The starting design is a nanobody (VHH) set against the double-stranded RNA-binding domain of Ribonuclease 3 from Leuconostoc mesenteroides subsp. mesenteroides. All structures and binding effects described here are computed, not measured.

Target sequence: DFKSRLQERLQTKGSVDIDYQTEKEEQLSDNTQLFEASVSANDKELARGTGKSIKDAEKAAARAALKILED

Starting design, numbered sequentially and not by an antibody scheme: ELQLVESGGGLVQAGGSLTVSCAASGDVDRILVMGWSRQAPGKERELVAEIKIFDFIHYADTVKGRFTISRDNAKNTLYLQMNSLKPEDTAMYYCAALTRYSEGYEFSHWGQGTQVTVSG

Predicted complex (target, then binder):
Amino acid sequence: DFKSRLQERLQTKGSVDIDYQTEKEEQLSDNTQLFEASVSANDKELARGTGKSIKDAEKAAARAALKILED
Amino acid sequence: ELQLVESGGGLVQAGGSLTVSCAASGDVDRILVMGWSRQAPGKERELVAEIKIFDFIHYADTVKGRFTISRDNAKNTLYLQMNSLKPEDTAMYYCAALTRYSEGYEFSHWGQGTQVTVSG
């Protein structure tokens, strides 16, 4: 799970407050829903992601943040 | 607008040490990764070292143990301390940054470079 992996990665640096926010929601022309979420650590935005649910968007944001932090 | 300005390059004898600096100004709060890349004549640009948000650090294998990246957040300045320099370290050294929303997770901002020449 990308959210758990992001938390684990950042906790190697001590206590870090990770926050997810829904930034946008939109109904597309084919009646599907699109959500955009952001993930921040200690009030600094790391990345955004999209998905067909809020949880999917948050997972995509966590995946993008992990890619930035990847060694 | 984010600007990066390198300084501290020069001529140094093999085995010697040199520190290069990069001053960041402008939209510095958007920076997630800062790093150093270098390009020798006739070679491709290569990553040397990078420091990420929360001080995650990566070094290229060719410099590991000899170079140290660090930063001073109060001065928005990135440093590369280079020890045990070799002639093959001769290159133009570029400061670079990745900001949030950058496509492809590639450095999006670059300085003009500072020349390091190691004679031997």
């Amino acid at each position: 799970d990308f959210k758990s992996r992001l938390q684990e990665r950042l906790q190697t640096k001590g206590s870090v407050d990770i926050d997810y926010q829904t930034e946008k929601e939109e109904q597309l022309s084919d009646n599907t829903q699109l959500f955009e979420a952001s993930v921040s650590a200690n009030d600094k935005e790391l990345a955004r992601g999209t998905g067909k649910s809020i949880k999917d968007a948050e997972k995509a944001a966590a995946r993008a943040a992990l890619k930035i932090l990847e060694d | 607008e984010l600007q990066l300005v390198e300084s501290g390059g020069g001529l140094v004898q093999a085995g010697g040490s040199l520190t290069v600096s990069c001053a960041a100004s402008g939209d510095v709060d958007r920076i997630l990764v800062m790093g150093w890349s270098r390009q020798a004549p006739g070679k491709e640009r290569e990553l040397v070292a990078e420091i990420k948000i929360f001080d995650f650090i990566h070094y290229a294998d060719t410099v590991k143990g000899r170079f140290t990246i660090s930063r001073d957040n109060a001065k928005n300045t990135l440093y590369l301390q280079m020890n045990s320099l070799k002639p093959e370290d001769t290159a133009m050294y570029y400061c670079a940054a990745l900001t949030r929303y950058s496509e492809g997770y590639e450095f999006s901002h670059w300085g003009q470079g500072t020349q390091v020449t190691v004679s031997g």

In the binder's CDR2, Phe54 lies against target Leu10, Lys13, Ala41 and Asn42, and Phe56 against target Arg9, Lys13 and Leu69. Binder Lys52 hydrogen-bonds to the backbone near the target's C-terminus. CDR1 makes backbone hydrogen bonds to target Lys44 through Asp29 and Ile31. CDR3 reaches both the target strand running from Glu45 to Arg48 and the helix bearing Ala64, Lys67 and Ile68. Each trial modifies the working design, the best sequence so far, and is compared with it.

In trial 1, the sequence containing Ile53Val and His58Asn is predicted to bind more tightly. The shorter valine keeps isoleucine's contact with target Lys44 but not with Leu46, and binder position 58 loses a marginal contact with target Asp71. These losses do not explain the gain, and neither replacement can be credited alone. Both are carried forward.

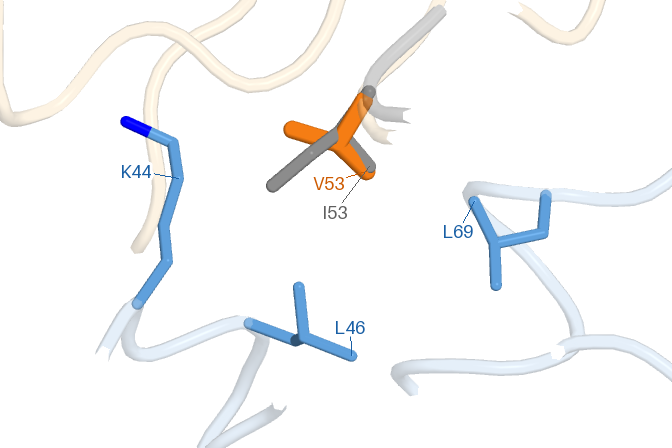
Ile53Val beside target Lys44, Leu46 and Leu69, with the old side chain gray, the new one orange and target residues blue. Each close-up shows one of several predicted models, with close polar atoms joined by dashes; the discussion ignores those that don't recur across predictions.

In trial 2, the binder with Phe54Tyr is predicted to underperform the working design by a wide margin. Phenylalanine rests among target Leu10, Lys13, Ala41 and Asn42, whereas the variant cannot be placed reliably. The added hydroxyl may be hard to accommodate in this sequence context.

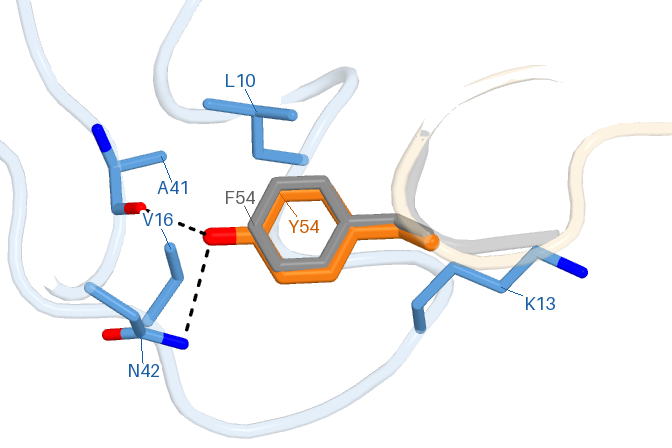
Phe54Tyr with target Leu10, Lys13, Val16, Ala41 and Asn42.

Once Tyr101Glu is in the sequence, in trial 3, affinity is expected to be about unchanged. The tyrosine touches and hydrogen-bonds to target Glu45 and Arg48, while glutamate holds no lasting contact. The tyrosine's interactions therefore seem to add little overall. The replacement is not adopted.

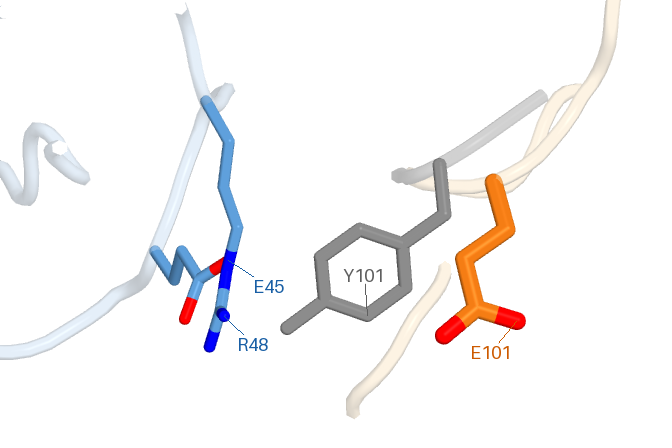
Tyr101Glu with target Glu45 and Arg48.

Computed binding strength for the Leu98Glu and Tyr101Asp variant, trial 4, is lower than for the working design. Binder Leu98 lies against target Ile68, which glutamate only grazes, and Asp101 lets go of target Glu45 and Arg48. Since an acid is tolerated at 101 in trial 3, weakening the hydrophobic contact at 98 is the likelier cause, though it is not tested alone.

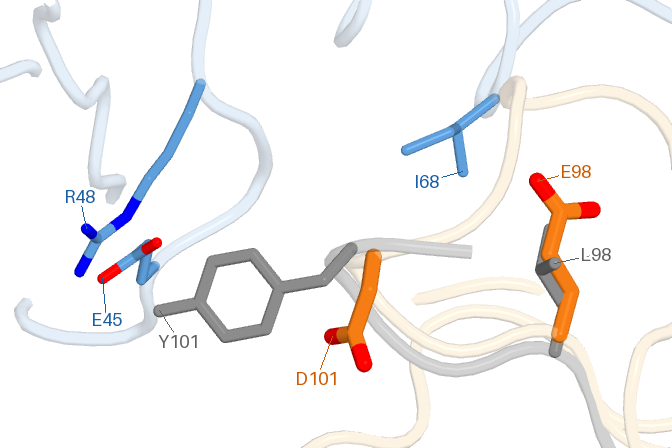
Leu98Glu and Tyr101Asp with target Glu45, Arg48 and Ile68.

In trial 5, the sequence containing Phe54Ser is modelled as binding far more loosely. No dependable bound arrangement emerges. A small polar serine probably cannot cover the surface that the ring occupies between target Leu10 and Ala41.

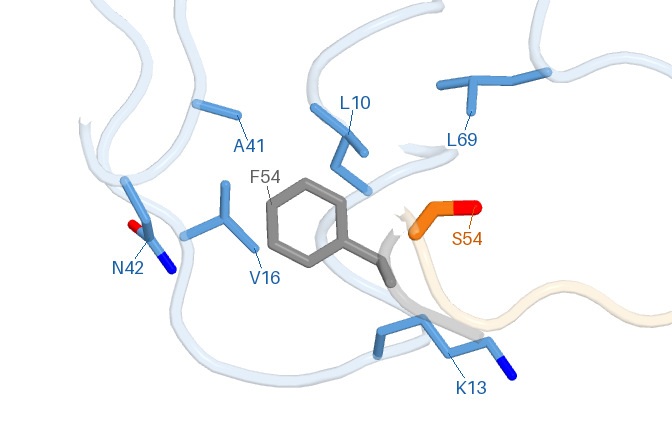
Phe54Ser laid onto the earlier design's pose, with target Leu10, Lys13, Ala41 and Asn42.

The binder with Arg100Tyr, trial 6, falls short of the working design in predicted binding. Both side chains lie against target Glu45, but only arginine offers that acid an opposite charge, which may account for the difference.

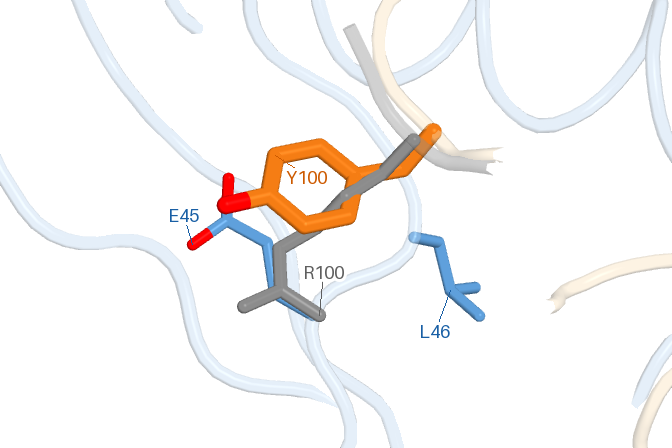
Arg100Tyr with target Glu45 and Leu46.

With Val53Tyr in the sequence, in trial 7, expected affinity is much lower. Valine sits against target Lys44, while the variant has no well-defined position on the target. A large ring here may disturb the fit of CDR2, including the adjacent Phe54.

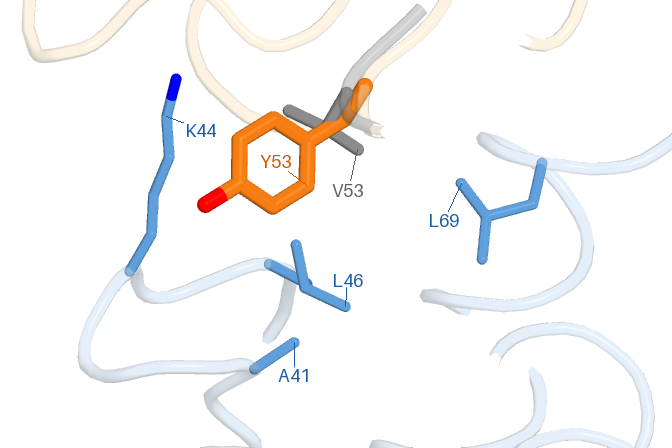
Val53Tyr with target Ala41, Lys44, Leu46 and Leu69.

In trial 8, predicted binding strength for the Arg30Ile variant is far higher than for the working design. Neither residue at this CDR1 position makes a persistent target contact, although binder Phe54 now also reaches target Val16. The effect is presumably indirect, perhaps through loop shape or the removal of a positive charge from a loop that meets target Lys44. Ile30 joins the working design.

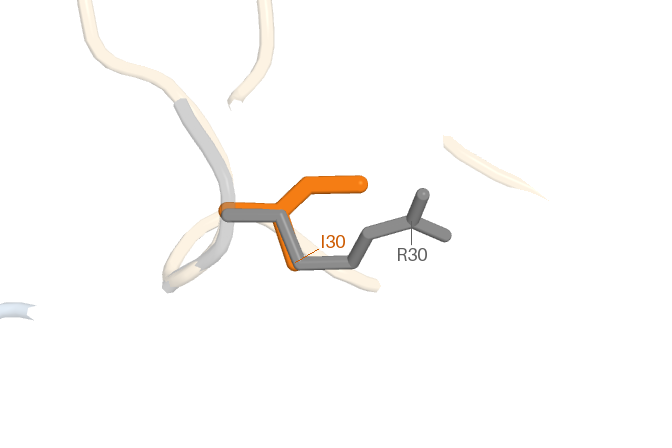
Arg30Ile, with no target residue close enough to be drawn.

The sequence containing Phe54Lys, trial 9, is predicted to bind much more loosely. The ring's contacts, now including target Val16, give way to an uncertain placement of the binder. Lysine would bring a charge to the nonpolar target Leu10 and Val16, and close to the similarly charged Lys13, which is probably a poor match.

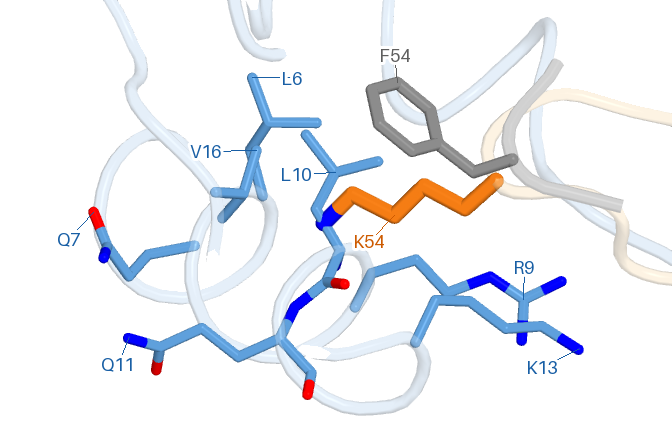
Phe54Lys laid onto the earlier design's pose, with target Arg9, Leu10, Lys13 and Val16.

In trial 10, the binder with Arg100Val is computed to trail far behind the working design. Binder Arg100 by now forms a salt bridge with target Glu45, which the short, neutral valine scarcely reaches. Binder Phe54 also loses contact with target Lys13, Val16 and Asn42, suggesting that a change in CDR3 can unsettle CDR2.

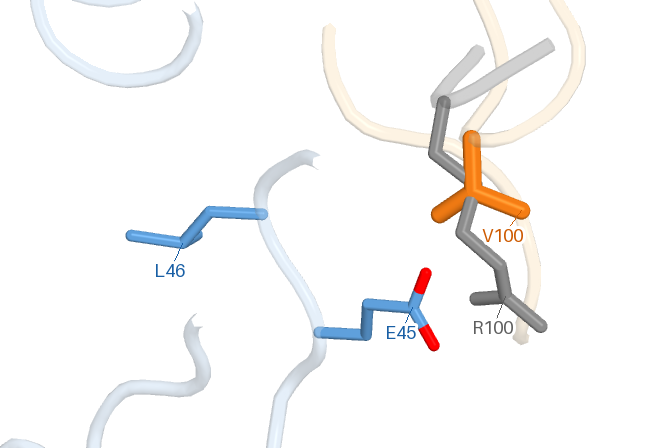
Arg100Val with target Glu45 and Leu46.

Once Asp55Thr is introduced, in trial 11, predicted affinity is much lower. The backbone hydrogen bond to target Lys13 survives, so the contacts do not explain the drop. Aspartate may favor a CDR2 conformation that the branched threonine does not, or its charge may complement the target's lysine at a distance.

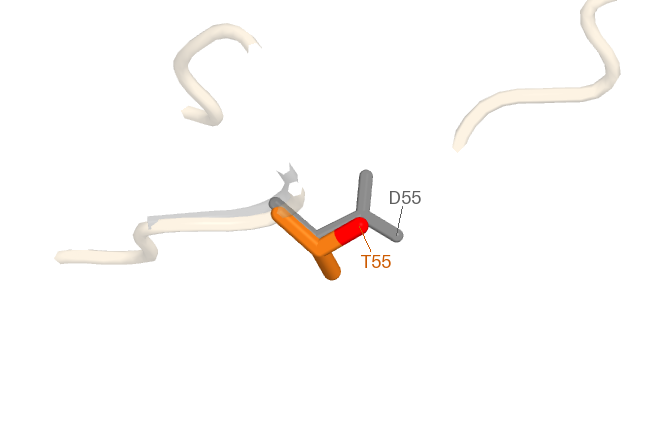
Asp55Thr, with no target residue near enough to be shown.

Modelled binding strength for the Arg100Asp variant, trial 12, is far below that of the working design. The salt bridge to target Glu45 disappears, and aspartate, plausibly repelled by that acid, finds no stable partner. Elsewhere in CDR3, Leu98 loses target Ile68 and Tyr105 loses target Lys67, while binder Tyr101 gains contact with Ile68, which suggests a shifted loop.

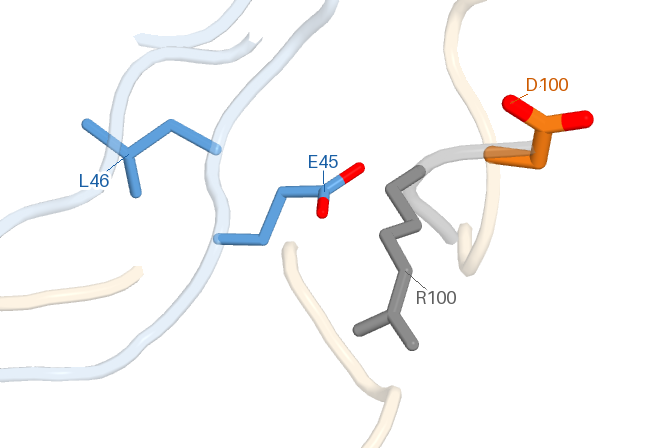
Arg100Asp with target Glu45 and Leu46.

In trial 13, the sequence containing Leu32Tyr is expected to bind more tightly. Tyrosine at this CDR1 position retains leucine's contacts with target Leu46 and Ile68, extends over Glu45 and Ala47, and hydrogen-bonds to Glu45. This fuller coverage of the strand appears to outweigh the loss of backbone hydrogen bonds from binder Asp29 and Ile31 to target Lys44, and from binder Lys52 to target Ile68. Binder Val53 also gains contact with target Leu46, while binder Arg71 and Arg100 come near the like charges of target Lys44 and Arg48, respectively. Tyr32 is carried forward.

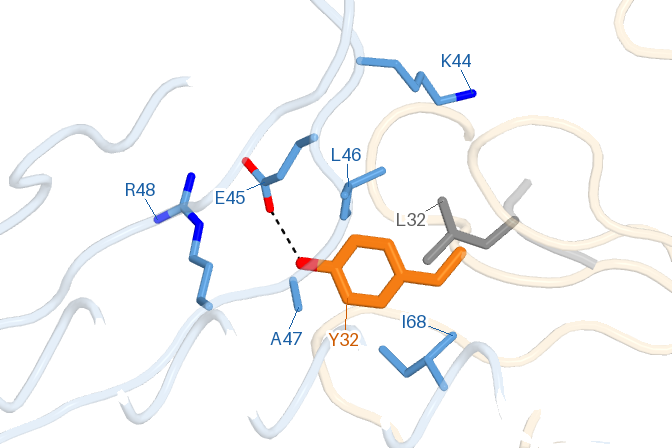
Leu32Tyr with target Glu45, Leu46, Ala47 and Ile68.

The binder with Arg100Lys, trial 14, is predicted to underperform the working design greatly. Arginine pairs with target Glu45 and lies against target Arg48. Lysine loses both interactions yet stays near the positive charge of Arg48. Charge alone thus seems insufficient, and arginine's reach and flat guanidinium group probably matter.

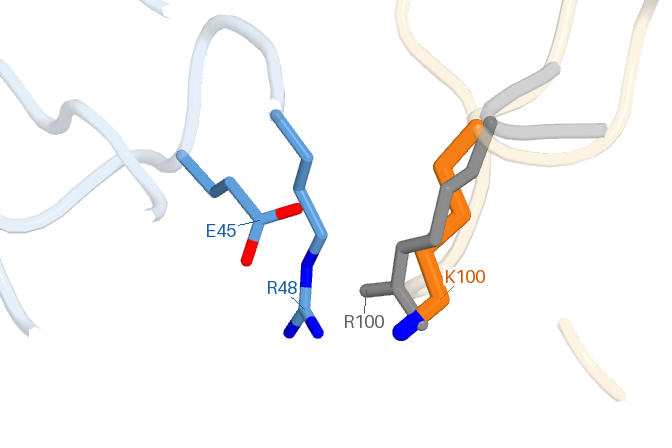
Arg100Lys with target Glu45 and Arg48.

With Phe54Trp and Arg100Tyr both in place, in trial 15, computed affinity is far lower. The variant has no reliable placement from which to read contacts. Tryptophan may be too large for the site by target Leu10 and Val16, but tyrosine at 100 cannot form the salt bridge to target Glu45 and is already unfavorable in trial 6. The loss cannot be assigned to either alone.

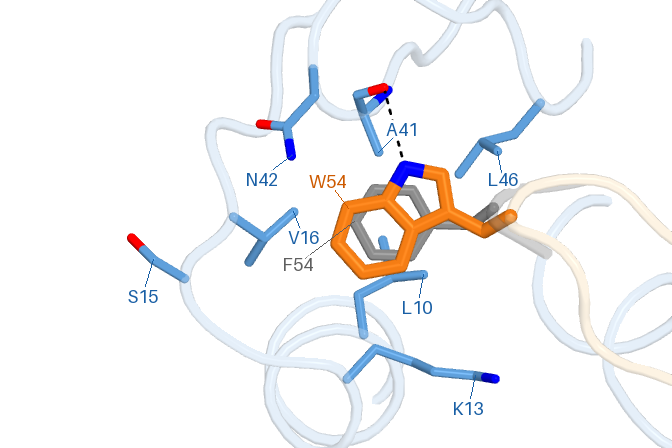
Phe54Trp with target Leu10, Lys13, Val16, Ala41 and Asn42.

In trial 16, predicted binding strength for the Phe54Tyr variant is higher than for the working design. The ring stays against target Leu10, Lys13, Val16 and Ala41, and the contact with Asn42 becomes a hydrogen bond, a plausible source of the gain. The same replacement is strongly unfavorable in trial 2, and the two backgrounds differ only by Arg30Ile and Leu32Tyr. One or both may seat the binder so that the hydroxyl finds a partner. Tyr54 is kept.

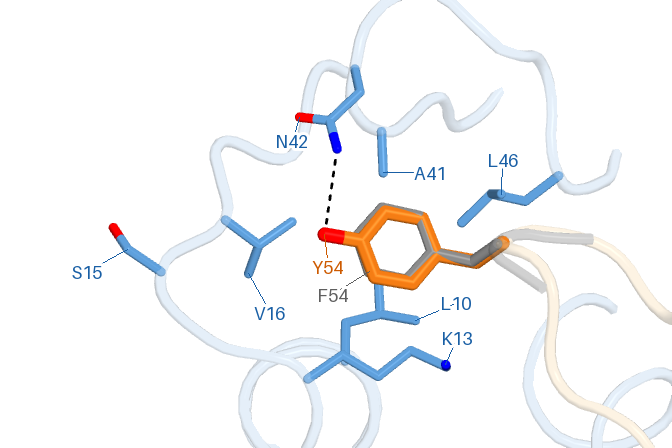
Phe54Tyr with target Leu10, Lys13, Val16, Ala41 and Asn42.

The sequence containing Val53Tyr and Tyr105Val, trial 17, is modelled as binding more loosely. Binder position 53 keeps target Leu46 but trades Leu69 for Leu10, Ala41 and Lys44. Binder Tyr54 loses target Leu10 and Lys13, as though the neighboring rings compete. Valine at 105 holds target Lys67 and Ile68 but not Ala64. Either replacement could contribute, and restored backbone hydrogen bonds to target Lys44 and Ile68 do not appear to compensate.

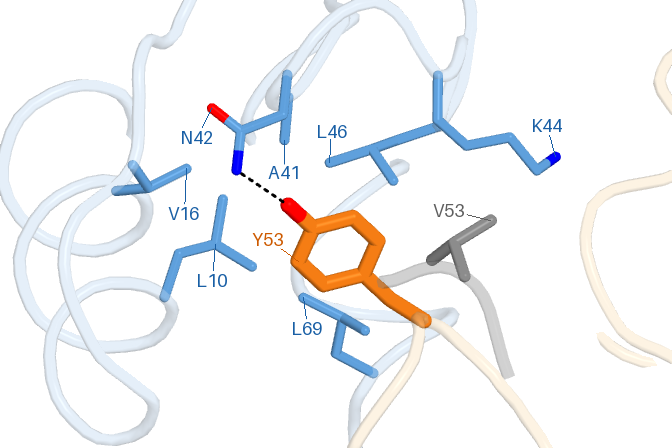
Val53Tyr with target Leu10, Ala41, Lys44, Leu46 and Leu69.

In trial 18, the binder with Val53Trp falls far short of the working design in predicted binding. Tryptophan keeps valine's contacts with target Leu46 and Leu69, adds Leu10, Ala65 and Ile68, and hydrogen-bonds to the Leu46 backbone. The added contacts do not explain the loss, although strain from fitting a bulky ring would agree with the tyrosine results at this position.

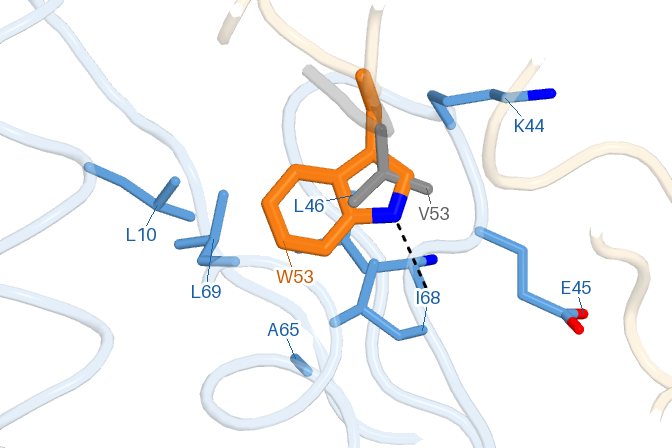
Val53Trp with target Leu10, Leu46, Ala65, Ile68 and Leu69.

The best design overall is that of trial 16. It carries Arg30Ile, Leu32Tyr, Ile53Val, Phe54Tyr and His58Asn, has a confidently modelled interface, and is predicted to bind far better than the starting design.

Final sequence: ELQLVESGGGLVQAGGSLTVSCAASGDVDIIYVMGWSRQAPGKERELVAEIKVYDFINYADTVKGRFTISRDNAKNTLYLQMNSLKPEDTAMYYCAALTRYSEGYEFSHWGQGTQVTVSG

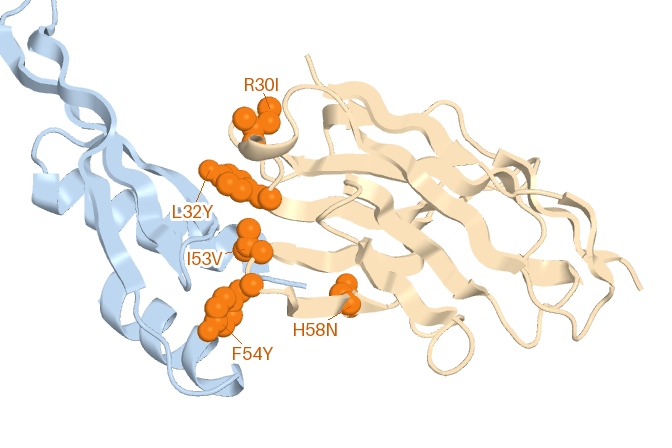
The whole final complex, with the target pale blue, the binder pale orange and the side chains that differ from the start as orange spheres.

Against this target, the predictions favor an aromatic ring at binder position 54, lying on target Leu10, Lys13, Val16 and Ala41. Phenylalanine serves, and tyrosine, with its hydrogen bond to target Asn42, is preferred only with the CDR1 replacements present. Along the target's strand they favor binder Tyr32 and Arg100, which meet target Glu45 with a hydrogen bond and a salt bridge. They also favor a compact nonpolar residue at binder position 53, isoleucine over arginine at 30, and aspartate over threonine at 55, the last two for reasons the contacts leave open. Binder Phe56, Leu98 and Tyr105 supply hydrophobic contact with the target's helices, while binder Lys52 and Asn58 meet its C-terminal Asp71, though none of these is varied alone.

Binder position 101 tolerates glutamate, but the predictions argue against serine or lysine at 54, large rings at 53, and tyrosine, valine, aspartate or even lysine at 100. On weaker evidence from paired replacements, they also disfavor tryptophan at 54, an acid at 98 and valine at 105.